Mutating a minibinder against a sulfotransferase family protein

The target is a sulfotransferase family protein from Alphaproteobacteria.

Target sequence: MTKPDKVFCIGFQKTGTSSMRDALQILGYRVKGVFGRELPLKDLRANFVNIGLGLAAEYDAVEDMPWPLMYKELDAHFPGAKFILTLRKTDKWYQSIAGHFGDNPYHIQQLTYGEDAPAPVGHEERYCSVYERHNSEVLAYFKDRPADLLVIELEKGDGWAKLGDFLGVPVPDGPFVRINSSKQRQSIPQRIVKRLNRMGMNLKTMDG

Starting binder: GLRDVIDRMAAATTPEAFRILAAELHHVIQTGPFTPRDREDLAAIKKLYNTGNLSKEQAVRALQSLLRDMEAR

This is the structural model for those sequences.
Amino acid sequence: MTKPDKVFCIGFQKTGTSSMRDALQILGYRVKGVFGRELPLKDLRANFVNIGLGLAAEYDAVEDMPWPLMYKELDAHFPGAKFILTLRKTDKWYQSIAGHFGDNPYHIQQLTYGEDAPAPVGHEERYCSVYERHNSEVLAYFKDRPADLLVIELEKGDGWAKLGDFLGVPVPDGPFVRINSSKQRQSIPQRIVKRLNRMGMNLKTMDG
Amino acid sequence: GLRDVIDRMAAATTPEAFRILAAELHHVIQTGPFTPRDREDLAAIKKLYNTGNLSKEQAVRALQSLLRDMEAR
Repeated sequence: MTKPDKVFCIGFQKTGTSSMRDALQILGYRVKGVFGRELPLKDLRANFVNIGLGLAAEYDAVEDMPWPLMYKELDAHFPGAKFILTLRKTDKWYQSIAGHFGDNPYHIQQLTYGEDAPAPVGHEERYCSVYERHNSEVLAYFKDRPADLLVIELEKGDGWAKLGDFLGVPVPDGPFVRINSSKQRQSIPQRIVKRLNRMGMNLKTMDG
Repeated sequence: GLRDVIDRMAAATTPEAFRILAAELHHVIQTGPFTPRDREDLAAIKKLYNTGNLSKEQAVRALQSLLRDMEAR
């Protein structure tokens, strides 16, 4: 296989995962992001691997949480898949996650960093330790398979060239994608939703 | 142009061929001479596909529907 059917981004949240999602979508991949937010912690812990394996079968690529926590299961279930580890310097990463989530608790954080560390503020040592351990374990896991793992540091200027060479695909001219988390990407005109539902596509109403 | 890309997407028989054409569609939407509304509508279909809210077949049917309306004007 010269072009991978599956691409799994297994870097932690806040490492440039939205830029990777946008880049992969530009290259034609359907990308599944975060899942499991709506589940109680017990259900999430018990089921996220099985749910994720089902979702990964339906999409071309994945990114964000909890995907990094199941990279071995993805590797075993999808032979020939390519993996991307997005990295940031640990102190920059912690500043980003603490600024984004603050002291607000989330079940995905409890799954990732421990039930007693539901938010990053107040838990810096734990969050940084878990982040660094994950990155080290991924690097060790793929040590003898360098063709299957791309390590990419967007803040160091990695972008289209590295991604295109790794995937074996042509890439756009120009700068790498800006992080664009604006609500505009998720805002679908009601005229389109209504049009497609008249065609039998059964989309949910996209209330603004 | 847009018709050519959509026709080729409809004819694609492999996931790889479809992905290549979806990347070309992105370029055509960004650079083509569309009204702001038509560009918004085309981008919406691609976004629904990219986020898993439309299957490949549904996305092609949606694009074909928009194209027919655009060509009828």

All structures and binding outcomes described here are computed, and none has been measured.

1. What does Ala44Gln do to the starting binder, our first working design, where Ala44 in helix 3 rests against the target's Ile188 and Ile192? Prediction: the mutation is expected to destabilize the complex and is dropped. No reliable pose emerges, but a longer, polar side chain probably fits poorly against these isoleucines.

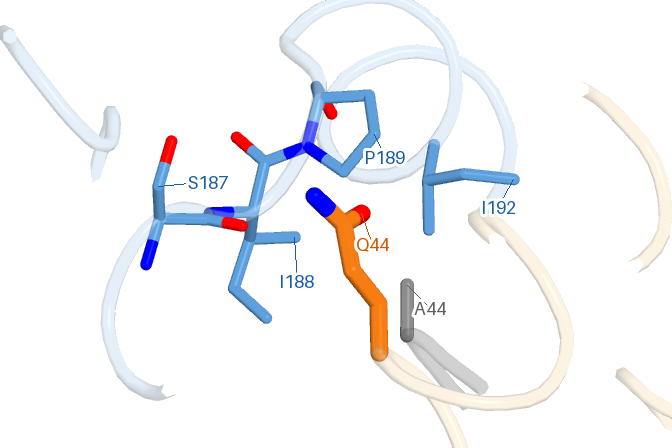
Ala44Gln laid onto the earlier pose near target Ile188, Pro189 and Ile192, with the old side chain gray, the new one orange and target residues blue. The close-ups each come from a single predicted structure, whose polar contacts are dashed; some don't hold up in repeat predictions, and the text doesn't count them.

2. Binder Tyr49 lies against target Arg30 and hydrogen-bonds to it through its backbone. What happens when Tyr49Phe removes the hydroxyl? Prediction: the change is tolerated, without a gain, so Tyr49 stays. The pose shifts and Phe49 has no lasting contact, which leaves the even result unexplained.

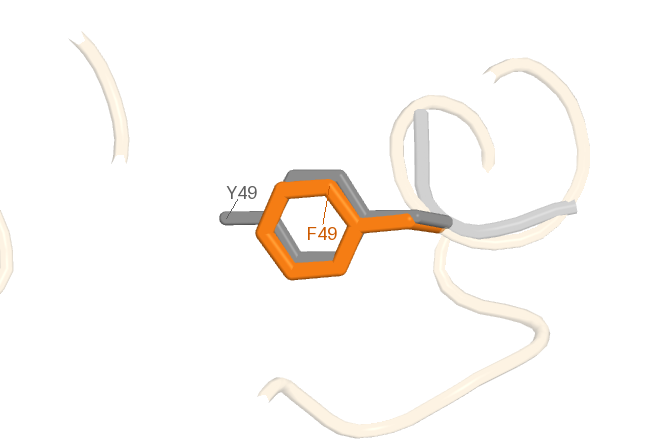
Tyr49Phe, with the old binder laid onto the new pose.

3. How does Ala22Glu + Leu66Tyr fare, given that Ala22 in helix 2 grazes target Gly28 and Leu66 in helix 4 meets target Arg195? Prediction: it comes out level and is not kept. Glu22 settles against Gly28 and Tyr66 also reaches target Ile192, so added contact need not mean a predicted gain.

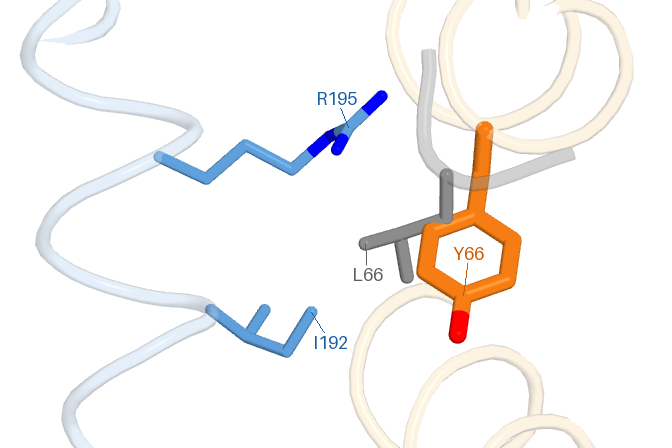
Leu66Tyr beside target Ile192 and Arg195.

4. Leu54, in a binder loop, nestles among the target's Leu196, Met201 and Leu203. What follows from Leu54Phe? Prediction: a loss, so leucine remains. The variant cannot be placed with confidence; this hydrophobic patch may lack room for a rigid ring.

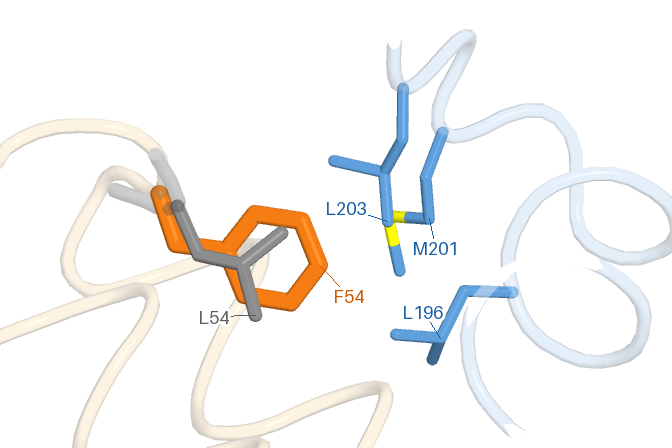
Leu54Phe among target Leu196, Met201 and Leu203.

5. In helix 2, binder Glu16 forms a salt bridge with target Lys3, and Ala23 touches target Leu27. What if Glu16Asp + Ala23Gly shortens both? Prediction: the pair is tolerated, though not adopted. Neither new residue holds a steady contact, suggesting that the original ones are dispensable.

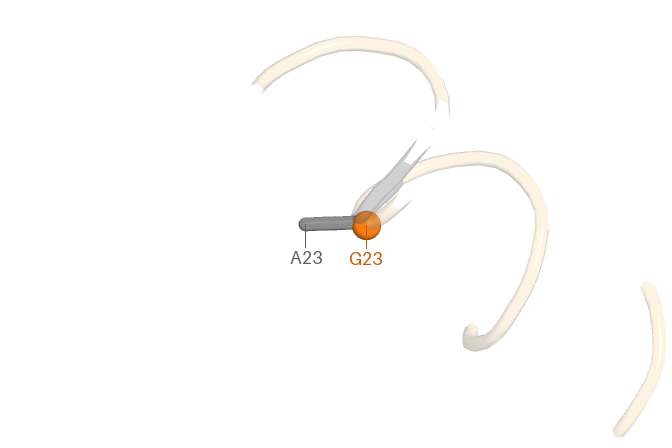
Ala23Gly, with the old binder superimposed on the new pose.

6. Binder Glu40 touches target Pro189 and pairs with target Arg191, a helical turn from Ala44 on the target's isoleucines. What does Glu40Ile + Ala44Arg bring? Prediction: the variant comes out behind and is discarded. Its pose is uncertain. Crowding at position 44 would agree with Ala44Gln, although removing the acid may also matter.

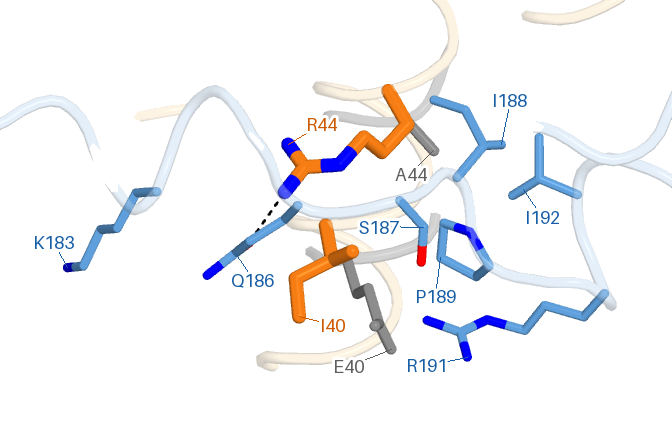
Glu40Ile + Ala44Arg near target Ile188, Pro189, Arg191 and Ile192.

7. Gln58, in the binder's helix 4, leans on target Met201. How does Gln58Thr compare? Prediction: it is damaging, and Gln58 stays. There is no dependable pose, but the shorter, branched threonine might reach the methionine less well or suit the helix poorly.

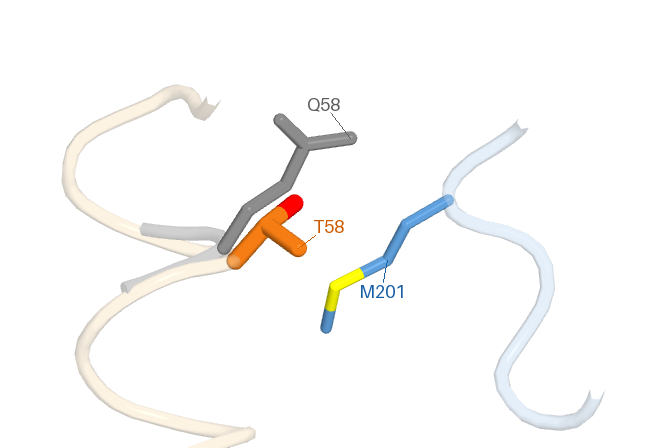
Gln58Thr laid onto the earlier pose beside target Met201.

8. Binder Arg37 sits against the like-charged target Arg191, while Asp41 forms a salt bridge with that arginine and touches target Ile192. What comes of Arg37Lys + Asp41Glu? Prediction: a loss, and neither is kept. No trustworthy pose results. Both charges are preserved, so side-chain shape may matter, but neither mutation can be singled out.

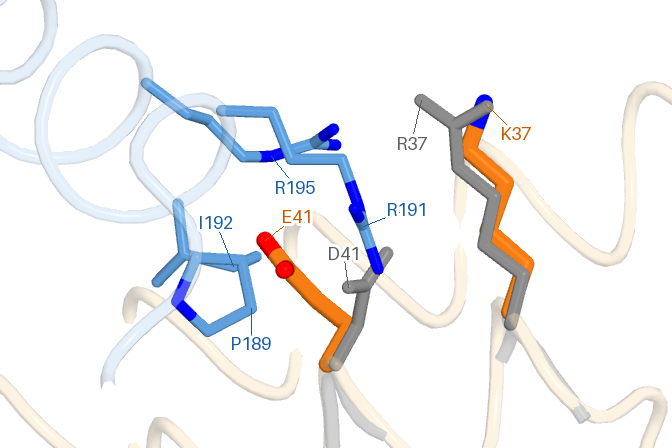
Arg37Lys + Asp41Glu laid onto the earlier pose near target Arg191, Ile192 and Arg195.

9. What if Asp41Trp + Gln58Tyr puts rings where Asp41 meets target Arg191 and Ile192 and Gln58 meets target Met201? Prediction: the pair is expected to destabilize the complex and is set aside. The binder's placement is unclear, though excess bulk at either site is a plausible cause.

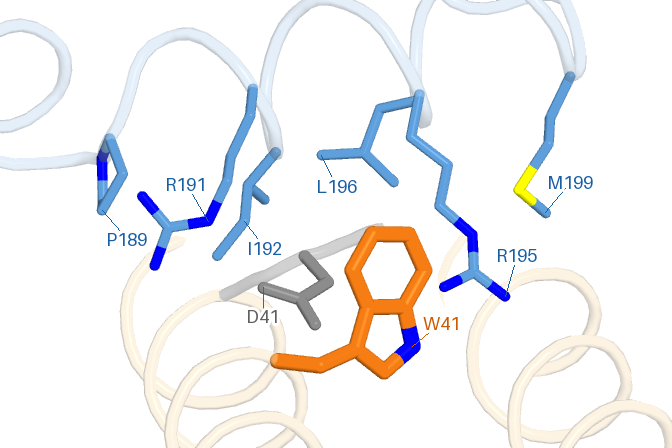
Asp41Trp with target Arg191, Ile192, Arg195 and Leu196.

10. And Asp41Gln alone, which neutralizes the binder's partner for target Arg191? Prediction: no real change, so Asp41 stays. Gln41 gives up the salt bridge but still touches target Ile192. The charge seems dispensable, perhaps because binder Glu40 also pairs with Arg191.

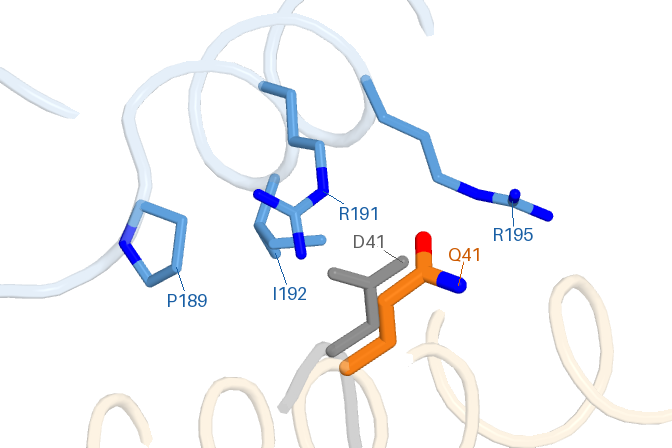
Asp41Gln with target Pro189, Arg191, Ile192 and Arg195.

11. Lys46, in the binder's helix 3, hydrogen-bonds to the backbone of target Gln25. What does Lys46Arg do? Prediction: it is advantageous and enters the working design. Arg46 makes the same bond, so the contacts do not explain the gain, although arginine offers more hydrogen-bond donors.

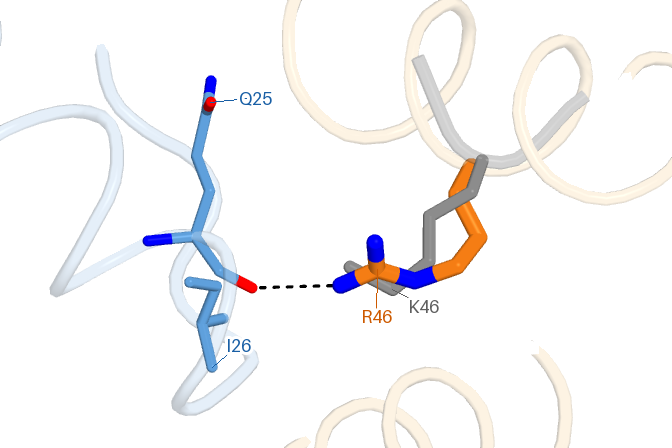
Lys46Arg beside target Gln25 and Ile26.

12. Binder Ile20 only brushes target Lys3, while Ser65 in helix 4 hydrogen-bonds to target Arg195 and touches target Met199. Where does Ile20Pro + Ser65Asp land? Prediction: it comes out ahead, and both mutations are carried forward. Pro20 remains at the margin, whereas Asp65 forms a salt bridge with Arg195. That charge pairing is a plausible reason, though it is not tested alone.

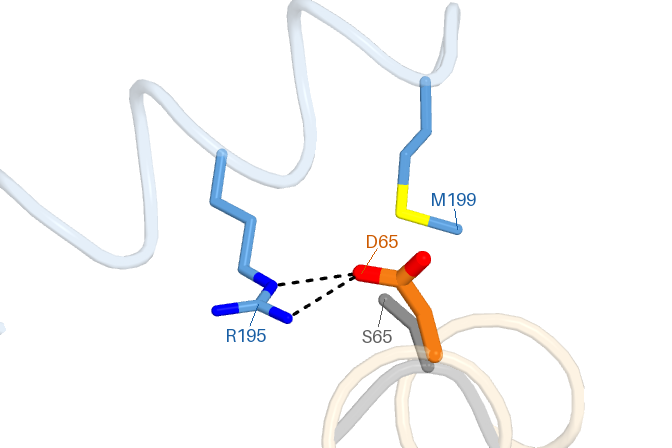
Ser65Asp beside target Arg195 and Met199.

13. What about Thr13Arg + Asn50Leu, where the binder's loop residue Thr13 has no stable contact and Asn50 in helix 3 rests on target Gln25? Prediction: the pair is expected to stabilize the complex and joins the working design. Arg13 finds no steady partner. Leu50 touches target Gln25 and Gly28 and restores a backbone hydrogen bond to target Val31 seen in the starting design, while binder Arg46 gains one to target Ile26. Closer seating here may help, though the mutations' effects cannot be separated.

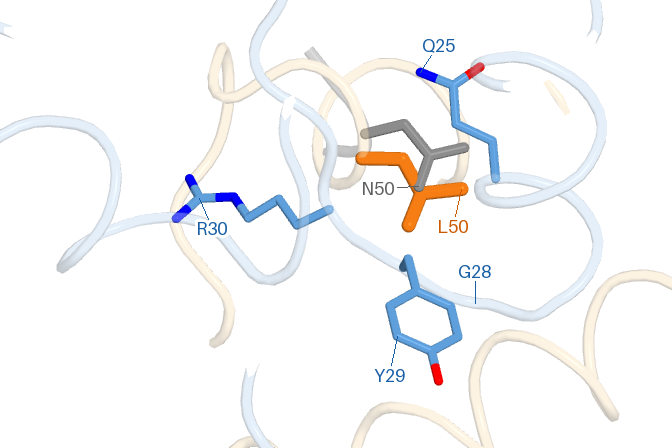
Asn50Leu with target Gln25, Gly28, Tyr29 and Arg30.

14. Binder Glu16 now lies against the like-charged target Asp5, and Leu50 covers target Gln25 and Gly28. How does Glu16Trp + Leu50Val fare? Prediction: a gain, and both are kept. Trp16 spreads over the target's Lys3, Pro4 and Asp5, while Val50 leaves Gly28 but retains Gln25 and the Val31 bond. Hydrogen bonds also appear from binder Arg19 to target Leu27 and binder Gly52 to target Arg30. Relief of charge repulsion may contribute, as may the smaller residue at 50.

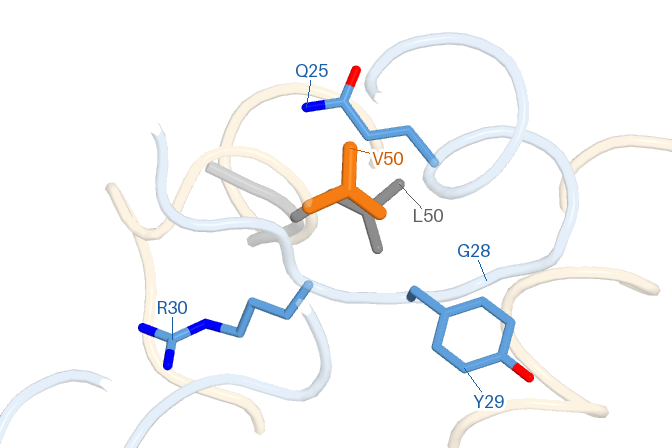
Leu50Val with target Gln25, Gly28, Tyr29 and Arg30.

15. With binder Tyr49 still against target Arg30, what does Tyr49Phe do in this working design? Prediction: it is damaging this time, so tyrosine stays. Phe49 keeps the Arg30 contacts, but the new Arg19 and Gly52 bonds vanish, and binder Ala22 leaves target Gly28. The hydroxyl may indirectly support an arrangement that the starting design lacks.

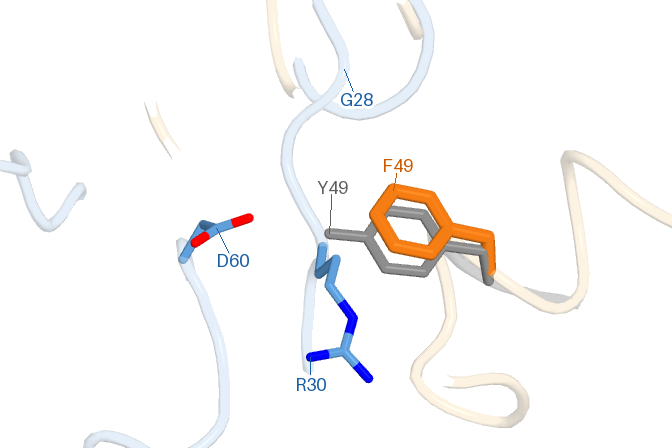
Tyr49Phe near target Gly28, Arg30 and Asp60.

16. Binder Trp16 covers target Lys3 through Asp5, and Arg61 in helix 4 bonds to the backbone of target Met199 and touches target Met201. What results from Trp16Arg + Arg61Glu? Prediction: about even, leaving the working design unchanged. Arg16 forms a salt bridge with Asp5, while Glu61 touches both methionines without the hydrogen bond. The effects may cancel, or both may be small.

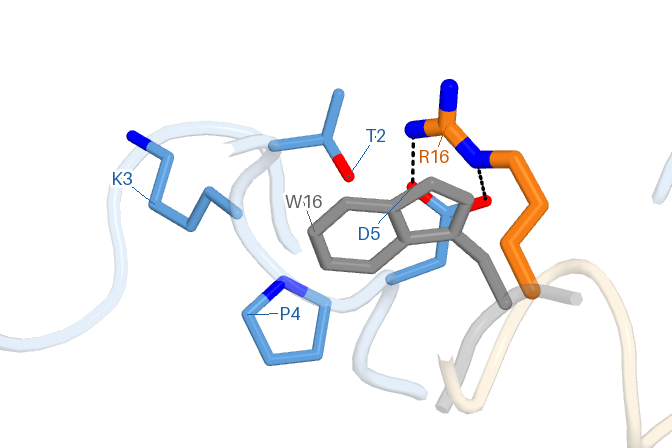
Trp16Arg beside target Thr2, Lys3, Pro4 and Asp5.

The best design overall carries Thr13Arg + Glu16Trp + Ile20Pro + Lys46Arg + Asn50Val + Ser65Asp and comes out far ahead of the start in the prediction, with a confidently modelled interface.

Final binder: GLRDVIDRMAAARTPWAFRPLAAELHHVIQTGPFTPRDREDLAAIRKLYVTGNLSKEQAVRALQDLLRDMEAR

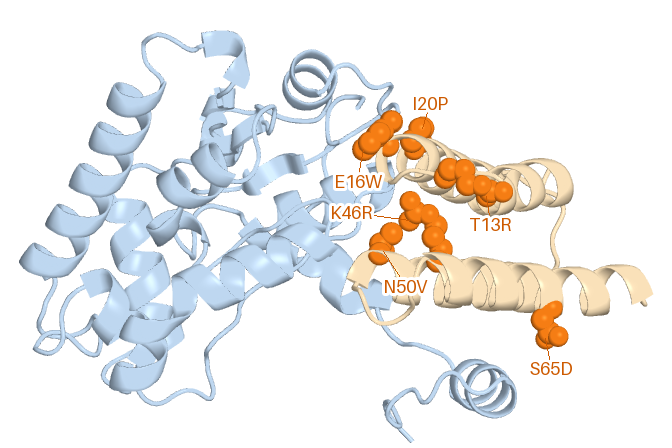
The final complex, with the target pale blue, the binder pale orange and side chains that differ from the start as orange spheres.

What does this target want from a binder? Along its hydrophobic surface from Ile188 to Leu203, the predictions favor a small alanine at binder position 44, leucine over phenylalanine at 54, and glutamine over threonine at 58. The target's Arg191 and Arg195 are met by binder acids at 40, 41, 65 and 69, although neutral glutamine is tolerated at 41.

Along target Gln25 to Val31, the predictions favor hydrogen bonds involving the backbone, with arginine at binder position 46 and, in the final setting, tyrosine at 49. An aliphatic residue at 50, a non-acidic one at 16 near target Asp5, and the aspartate at 65 also look favorable, though each comes from a paired change. The predictions argue against long side chains at 44, a phenyl ring at 54, aromatics at 41 and 58 together, and assuming that a swap is harmless because it preserves charge.